# Antibody variants against the molybdopterin synthase sulfur carrier subunit

The target is the molybdopterin synthase sulfur carrier subunit from Alphaproteobacteria: MTKLLFFGRTRDAAGCGEMDCEIPAAIESVADLRAWIASRDPALGAVLAARDIRVAADQCICVNEGASIRGASEIAFMPPLSGG

The starting antibody Fv, numbered sequentially along each chain: VH: EVQLLESGGGLVQPGGSLRLSCAASGFKVIEDLMSWVRQAPGKGLEWVSSIINRDDSTYYADSVKGRFTISRDNSKNTLYLQMNSLRAEDTAVYYCARRKAGGSSSNESGIVWGQGTTVTVSS VL: QAVLTQPASLSASPGASASLTCTLRSGESIRDFWVYWYQQKPGSPPQYLLRYYSDSSKQQGSGVPSRFSGSKDASANAGILLISGLQSEDEADYYCMIFLDGKEVFGGGTKLTVL

Co-folded model of the target and the binder:
Amino acid sequence: MTKLLFFGRTRDAAGCGEMDCEIPAAIESVADLRAWIASRDPALGAVLAARDIRVAADQCICVNEGASIRGASEIAFMPPLSGG
Amino acid sequence: EVQLLESGGGLVQPGGSLRLSCAASGFKVIEDLMSWVRQAPGKGLEWVSSIINRDDSTYYADSVKGRFTISRDNSKNTLYLQMNSLRAEDTAVYYCARRKAGGSSSNESGIVWGQGTTVTVSS
Amino acid sequence: QAVLTQPASLSASPGASASLTCTLRSGESIRDFWVYWYQQKPGSPPQYLLRYYSDSSKQQGSGVPSRFSGSKDASANAGILLISGLQSEDEADYYCMIFLDGKEVFGGGTKLTVL
Repeated sequence: MTKLLFFGRTRDAAGCGEMDCEIPAAIESVADLRAWIASRDPALGAVLAARDIRVAADQCICVNEGASIRGASEIAFMPPLSGG
Repeated sequence: EVQLLESGGGLVQPGGSLRLSCAASGFKVIEDLMSWVRQAPGKGLEWVSSIINRDDSTYYADSVKGRFTISRDNSKNTLYLQMNSLRAEDTAVYYCARRKAGGSSSNESGIVWGQGTTVTVSS
Repeated sequence: QAVLTQPASLSASPGASASLTCTLRSGESIRDFWVYWYQQKPGSPPQYLLRYYSDSSKQQGSGVPSRFSGSKDASANAGILLISGLQSEDEADYYCMIFLDGKEVFGGGTKLTVL
């Protein structure tokens, strides 16, 4: 059981700030996770695919799309802080 | 307010072509998932095709793949469905739909359907 | 077999509740899907009612009365649309939908009769 956290516009797209998911064992990387979400919620997937959306697994920023998310208890999707 | 207005339906012979249009207002089609869903007389809803925002990823039902093409013109804020090689079983009301997944704090967000446009494929 | 199965018809009395089921047959768990619900009256386009993922993750359509609600029955692998306090105008066809592999999958629809 993994908790997905959504901030800023990703929260609006998800319709919630958090979800509990059973992520399939075959989903190993950030890229795999984005594709898996898109398969079940394409509109959310499109928002999460934006280049400025960062991913953190258990509070550690994932530096690229190949970073592992296996074993994470929480995975956060974060837009950049608004300058406004 | 979000509105979708379909047009371009009509009577066409098998093997013919039609292009459906869906004019959108109150949002930008490039920013959302847009879909075509059809309903044959007396039948249920059948998804036809979708186009996902900015990257223009397209998806098609197996029954129409290779014959139908979804597209959009962002300058006209309009979604299209080009239907070629039409068959009698393509006879249906065709609805345009906005598939925004997220909740919005405004009344203009969410999932919206157009009124539909009727396509009849008959000899 | 259809990926989403709905009973073809359901009847209930005015003022009662109706529980409309949408069973996922793909071998995947309904718990991991947003279940979308639409109402369609004769001669009209479908109208969005609500979507449900969990009690903490759900959305009511604009103007949709609170007597319409979503839930899930994990043991049946089904999404549920509950309509309480049935009114005659609730007589309609009801469709569920999920996104699966980027595609929209509709159930076959349930005709609700209020008598």

All structures and effects described here come from computational prediction, and none has been checked by experiment.

## The heavy-chain loops and CDR-L3

The first variant, heavy A101→L in CDR-H3, is predicted to weaken binding relative to the starting design. The alanine rests against target A43, whereas the leucine variant cannot be placed reliably on the target, so its contacts are unknown. A shortage of room for the larger side chain is a reasonable guess. The starting design remains the incumbent, the best design so far and the basis for the next variant.

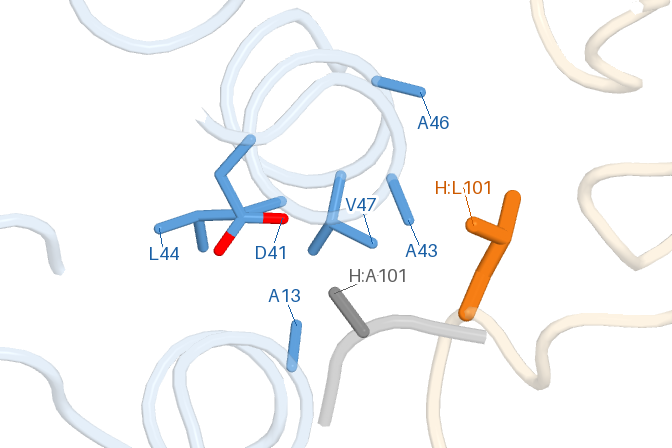
Heavy A101→L laid onto the earlier design's pose, with the old side chain gray, the new one orange, and target residues including A13, A43 and L44 blue. Throughout, dashed lines are the polar contacts of just the one model drawn; only those that persist from model to model count as bonds in the text.

Light G102→N, in CDR-L3, is computed to be favorable. Both residues make the same main-chain hydrogen bond with target S39, and the new contacts appear elsewhere: heavy L33 reaches target A43, and heavy A101 meets target A13. Asparagine accommodates many of the turn conformations that glycine does, so it may preserve the loop while letting the Fv settle more snugly. This variant becomes the incumbent.

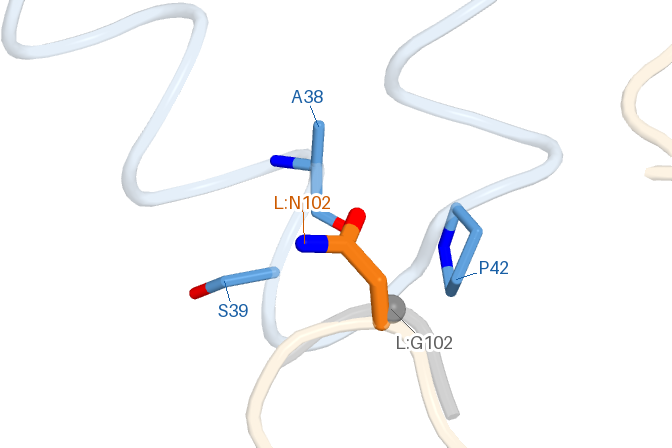
Light G102→N beside target A38, S39 and P42.

With heavy N53→M in CDR-H2, the modelled interaction gets much weaker. The asparagine only grazes target A43 and A46, but methionine finds no lasting contact at all, and the main-chain hydrogen bond between heavy G102 and target A13 disappears. A long, nonpolar side chain may fit poorly enough here to disturb the neighboring loop. The incumbent keeps its asparagine.

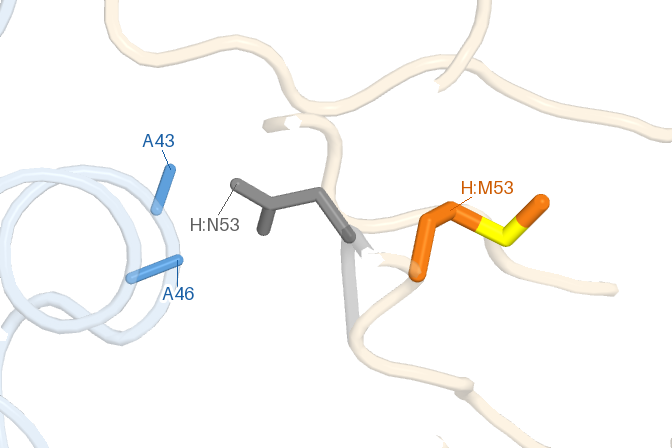
Heavy N53→M near target A43 and A46.

Heavy G102→A, in CDR-H3, is predicted to be severely damaging and is dropped. The glycine's backbone bond with target A13 is lost, and alanine makes no stable contact in return. Light R31 also leaves target E22, and light R51 loses its hydrogen bond to the backbone of target A14, although heavy I52 gains contact with target P42. Such widespread changes from one methyl group suggest that the pose depends on glycine's small size or backbone freedom.

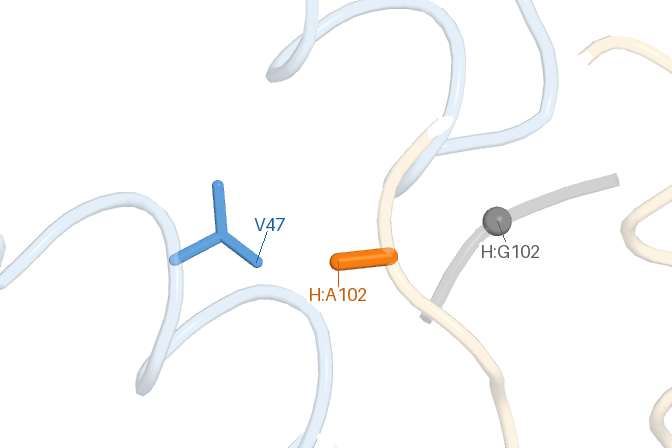
Heavy G102→A near target V47, with the old binder laid onto the new pose.

Back in CDR-L3, light N102→S is predicted to impair binding. Serine retains the main-chain hydrogen bond with target S39, so the contacts do not explain the decline. Being small and polar is apparently not enough to stand in for asparagine, which stays.

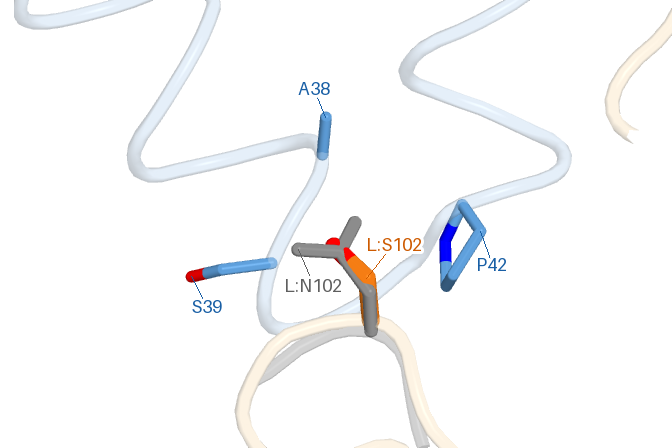
Light N102→S with target A38, S39 and P42.

## CDR-L1 and the second loop of each chain

Light D32→N, in CDR-L1, is predicted to strengthen binding greatly. The aspartate uses its backbone to hydrogen-bond with target R40. Asparagine instead bonds to the backbone of target E22 and lies against target E22 and W36, while light N102 gains close contact with target S39. The side chains are nearly the same shape, but the amide can donate a hydrogen bond and brings no negative charge toward the glutamate, which probably explains the gain. The replacement is carried forward.

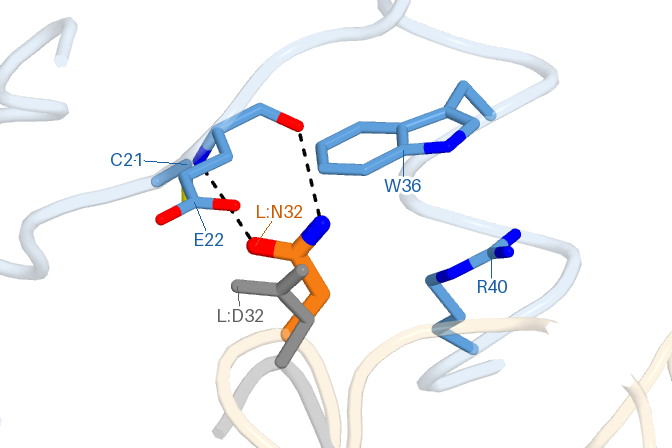
Light D32→N among target C21, E22, W36 and R40.

Heavy N53→H is computed to be unfavorable. In the current incumbent, this CDR-H2 asparagine sits against target A43 and hydrogen-bonds to its backbone. Histidine touches both target A43 and A46 but lacks that bond. The ring's broader contact seems a poor exchange for a compact, well-placed amide, and asparagine is retained.

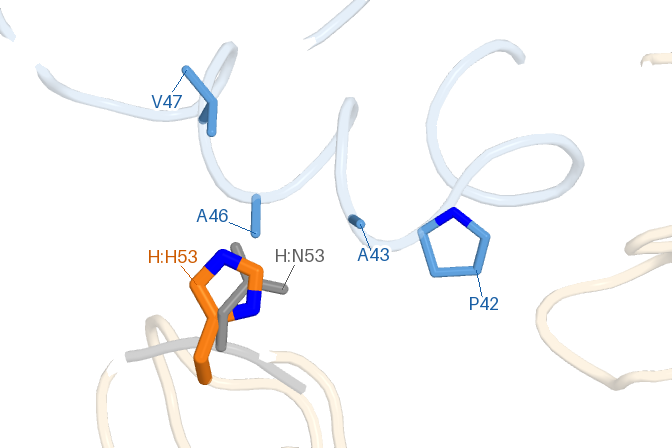
Heavy N53→H alongside target P42, A43, A46 and V47.

The modelled interaction gets weaker with light F33→A in CDR-L1. Phenylalanine leans on target R40, while alanine has no persistent partner. An aromatic ring offers a broad surface to arginine's long chain and flat charged end, and a methyl group is presumably too short to do the same job. The incumbent is unchanged.

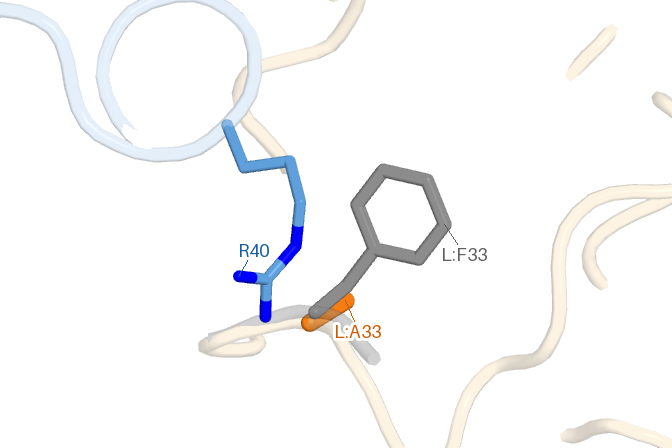
Light F33→A next to target R40.

Light S57→A, in CDR-L2, is predicted to improve binding. Serine contacts target C16 and hydrogen-bonds to the backbone of target E18, whereas alanine keeps only the cysteine contact. The contacts alone do not account for the gain. One possibility is that the hydroxyl's bond fails to repay the cost of removing it from water, making a plain methyl group a better neighbor for cysteine. This variant takes over as the incumbent.

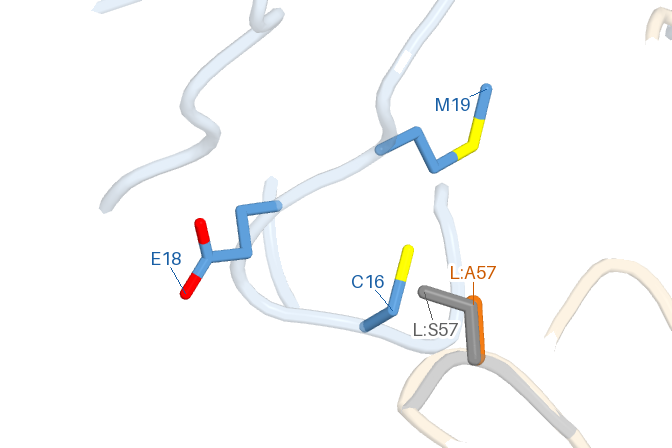
Light S57→A beside target C16, E18 and M19.

In CDR-L1, light N32→G is predicted to be damaging. Glycine gives up the bond to the backbone of target E22 and the contacts with target E22 and W36, falling back on the main-chain bond to target R40 seen with aspartate. Neighboring light R31 also loses its packing against target E22. Since glycine is uncharged too, the amide itself appears to contribute something beyond charge removal, and it is kept.

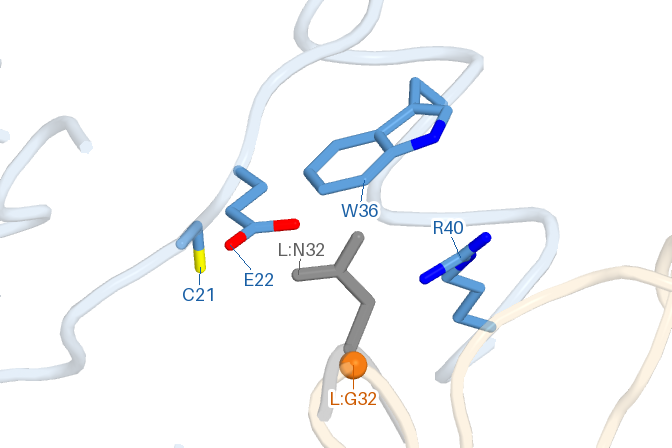
Light N32→G with target C21, E22, W36 and R40.

## The third loop of each chain

Light N102→G, which restores the starting residue in CDR-L3, is predicted to weaken binding sharply. By now the asparagine hydrogen-bonds to the backbone of target A38 and nestles against target S39, in addition to their main-chain bond. Glycine preserves only the main-chain bond, and heavy L33 and N53 both lose their hold on target A43. This suggests that a light-chain residue helps seat the heavy chain. Asparagine stays in the incumbent.

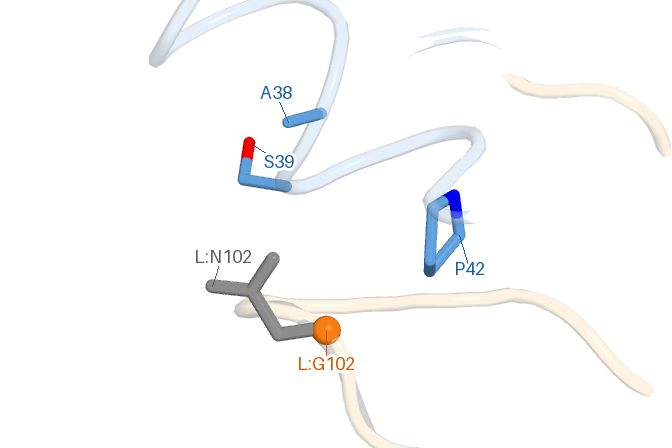
Light N102→G near target A38, S39 and P42.

Next door, light D101→N is predicted to be tolerated, with essentially no change. Either residue forms a backbone-to-backbone hydrogen bond with target S39. Because that bond does not involve the side chain, the charge probably matters little here, unlike at light position 32, where the same replacement creates new contacts. With no clear gain, the incumbent keeps aspartate.

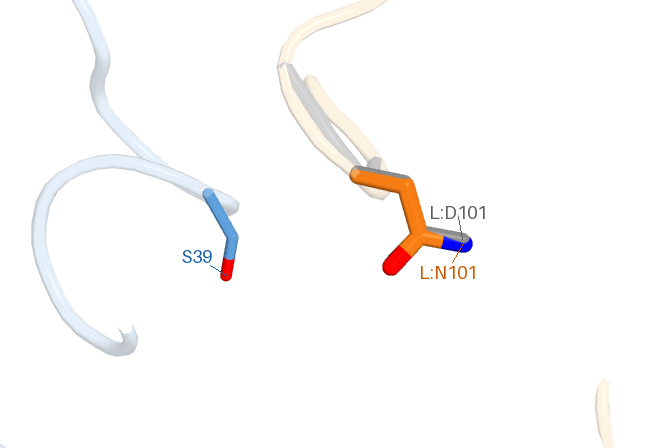
Light D101→N beside target S39.

Heavy A101→K, in CDR-H3, is computed to be unfavorable and is set aside. Alanine fits against target A13 and A43, but lysine merely brushes target A43 and V47, and light R51 loses its bond to the backbone of target A14. Taken with the leucine variant, this points to a tight space that disfavors larger side chains, whether charged or nonpolar.

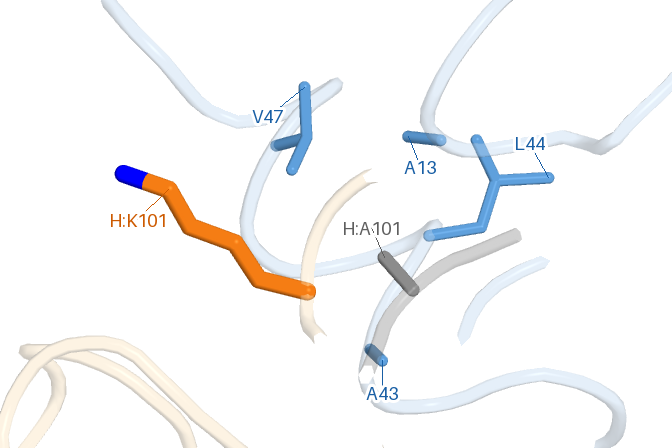
Heavy A101→K among target A13, A43, L44 and V47.

## Side chains facing target R40, P42 and M19

Light E28→P, in CDR-L1, leaves predicted binding about the same. Glutamate forms a salt bridge with target R40, which proline hardly reaches, and light N102 also loses its packing against target S39. Salt bridges often contribute little overall because water competes for both charges, and that may be the case here. The replacement is not carried forward.

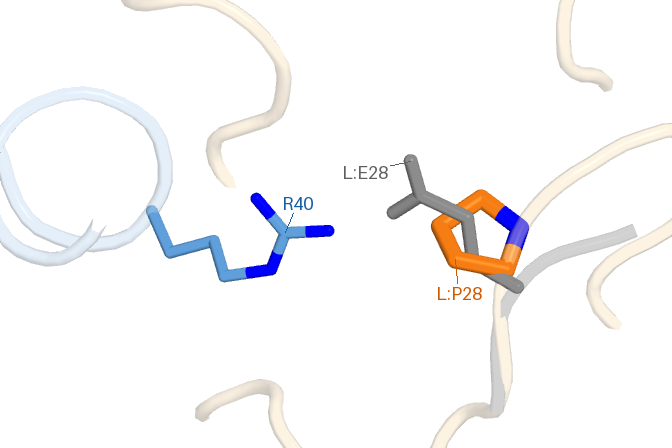
Light E28→P next to target R40.

With light F99→L in CDR-L3, the modelled interaction gets far weaker. Leucine still touches target R40 and P42, as phenylalanine does, but heavy N53 loses both its hydrogen bond and its packing with target A43. A new main-chain bond between heavy G103 and target D12 does not compensate. The large, flat ring may set how the target sits across the two chains in a way that branched leucine cannot. Phenylalanine remains.

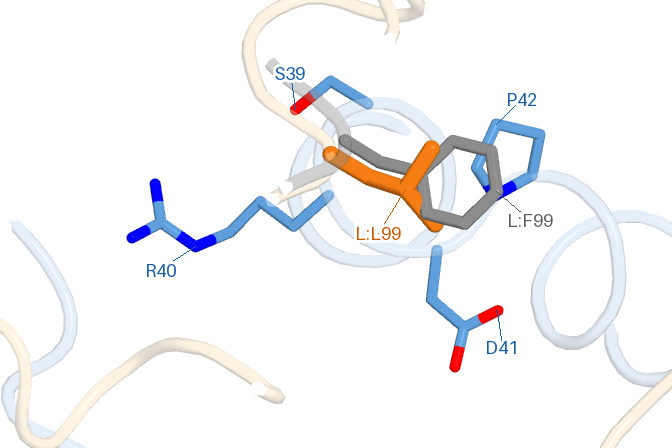
Light F99→L with target S39, R40, D41 and P42.

Light W34→K, in CDR-L1, is computed to be roughly neutral. Lysine maintains the tryptophan's contact with target M19, adds packing and a salt bridge with target D41, and hydrogen-bonds to the backbone of target A14. Meanwhile, light R51 in the framework loses its own bond to target A14, and heavy G103 gains a main-chain bond with target D12. The new polar contacts plausibly just offset the loss of the ring and the arginine's bond. The incumbent retains tryptophan.

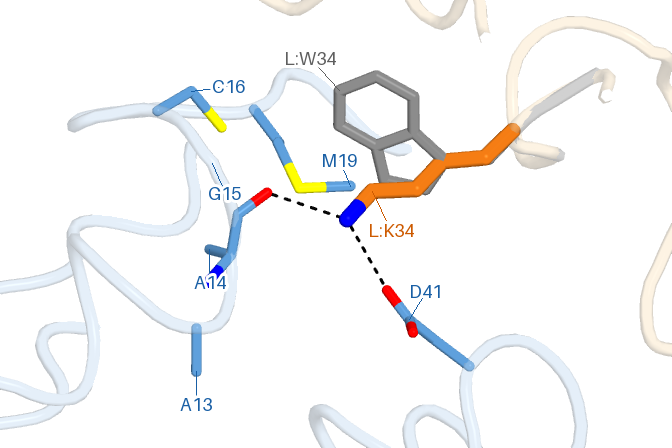
Light W34→K amid target residues including A14, M19 and D41.

Heavy L33→F, in CDR-H1, is predicted to impair binding. Both side chains lie against target P42 and A43, and the variant even brings heavy I52 onto target P42. However, heavy N53 loses its bond and contact with target A43, and heavy A101 parts from target A13. The bulkier ring probably holds the other heavy-chain loops away from their partners. Leucine is kept.

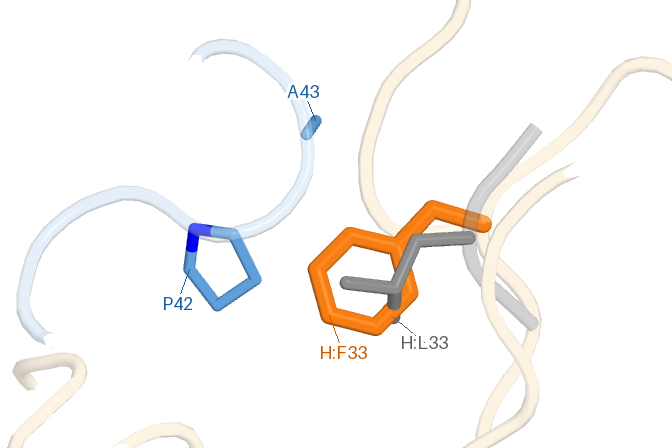
Heavy L33→F beside target P42 and A43.

Light Y53→N, in CDR-L2, is predicted to weaken binding. Tyrosine rests on target M19 and hydrogen-bonds to the backbone of target D20, while asparagine only skims the methionine. Heavy A101 also loses contact with target A13, although heavy G103 gains a main-chain bond with target D12. Asparagine seems to lack the reach and surface to fill either of tyrosine's roles, and the incumbent stands.

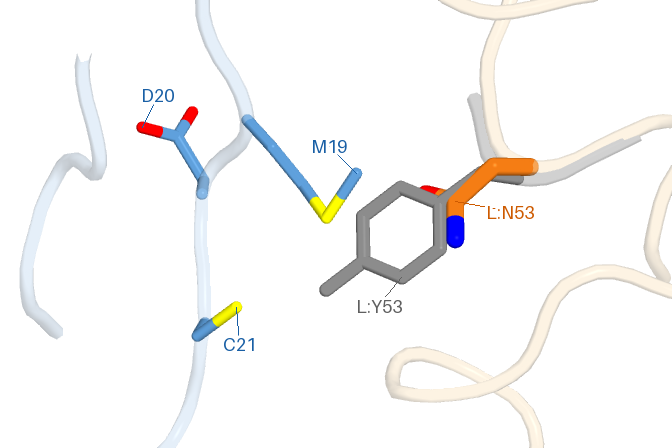
Light Y53→N near target M19, D20 and C21.

## The interface as a whole

The best design overall combines light D32→N, S57→A and G102→N with an unchanged heavy chain. It is predicted to bind far more strongly than the starting design, and its interface is modelled with confidence.

Its sequence: VH: EVQLLESGGGLVQPGGSLRLSCAASGFKVIEDLMSWVRQAPGKGLEWVSSIINRDDSTYYADSVKGRFTISRDNSKNTLYLQMNSLRAEDTAVYYCARRKAGGSSSNESGIVWGQGTTVTVSS VL: QAVLTQPASLSASPGASASLTCTLRSGESIRNFWVYWYQQKPGSPPQYLLRYYSDSAKQQGSGVPSRFSGSKDASANAGILLISGLQSEDEADYYCMIFLDNKEVFGGGTKLTVL

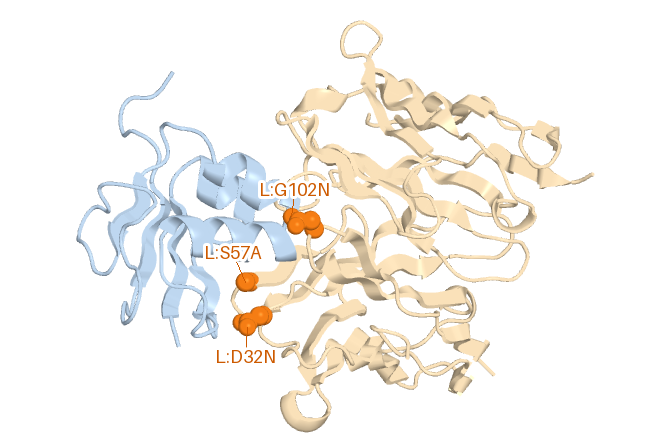
The whole final complex, with the target pale blue, the binder pale orange, and side chains that differ from the start as orange spheres.

Against this target, the predictions favor compact amides where they can hydrogen-bond to its backbone: light N32 at target E22, light N102 at target A38, and heavy N53 at target A43. They also favor aromatic rings at light F99 against target R40 and P42, at light F33 against target R40, and at light Y53 against target M19. Small residues fare best at heavy A101 and G102, near target A13, and alanine is preferred to serine at light position 57, beside target C16.

There is some predicted latitude at light positions 28, 34 and 101, which accept proline, lysine and asparagine respectively, each tried alone. The changes to avoid, according to the predictions, are extra bulk at heavy positions 33, 53, 101 and 102, a negative charge at light position 32, and the loss of any of the favored amides or rings.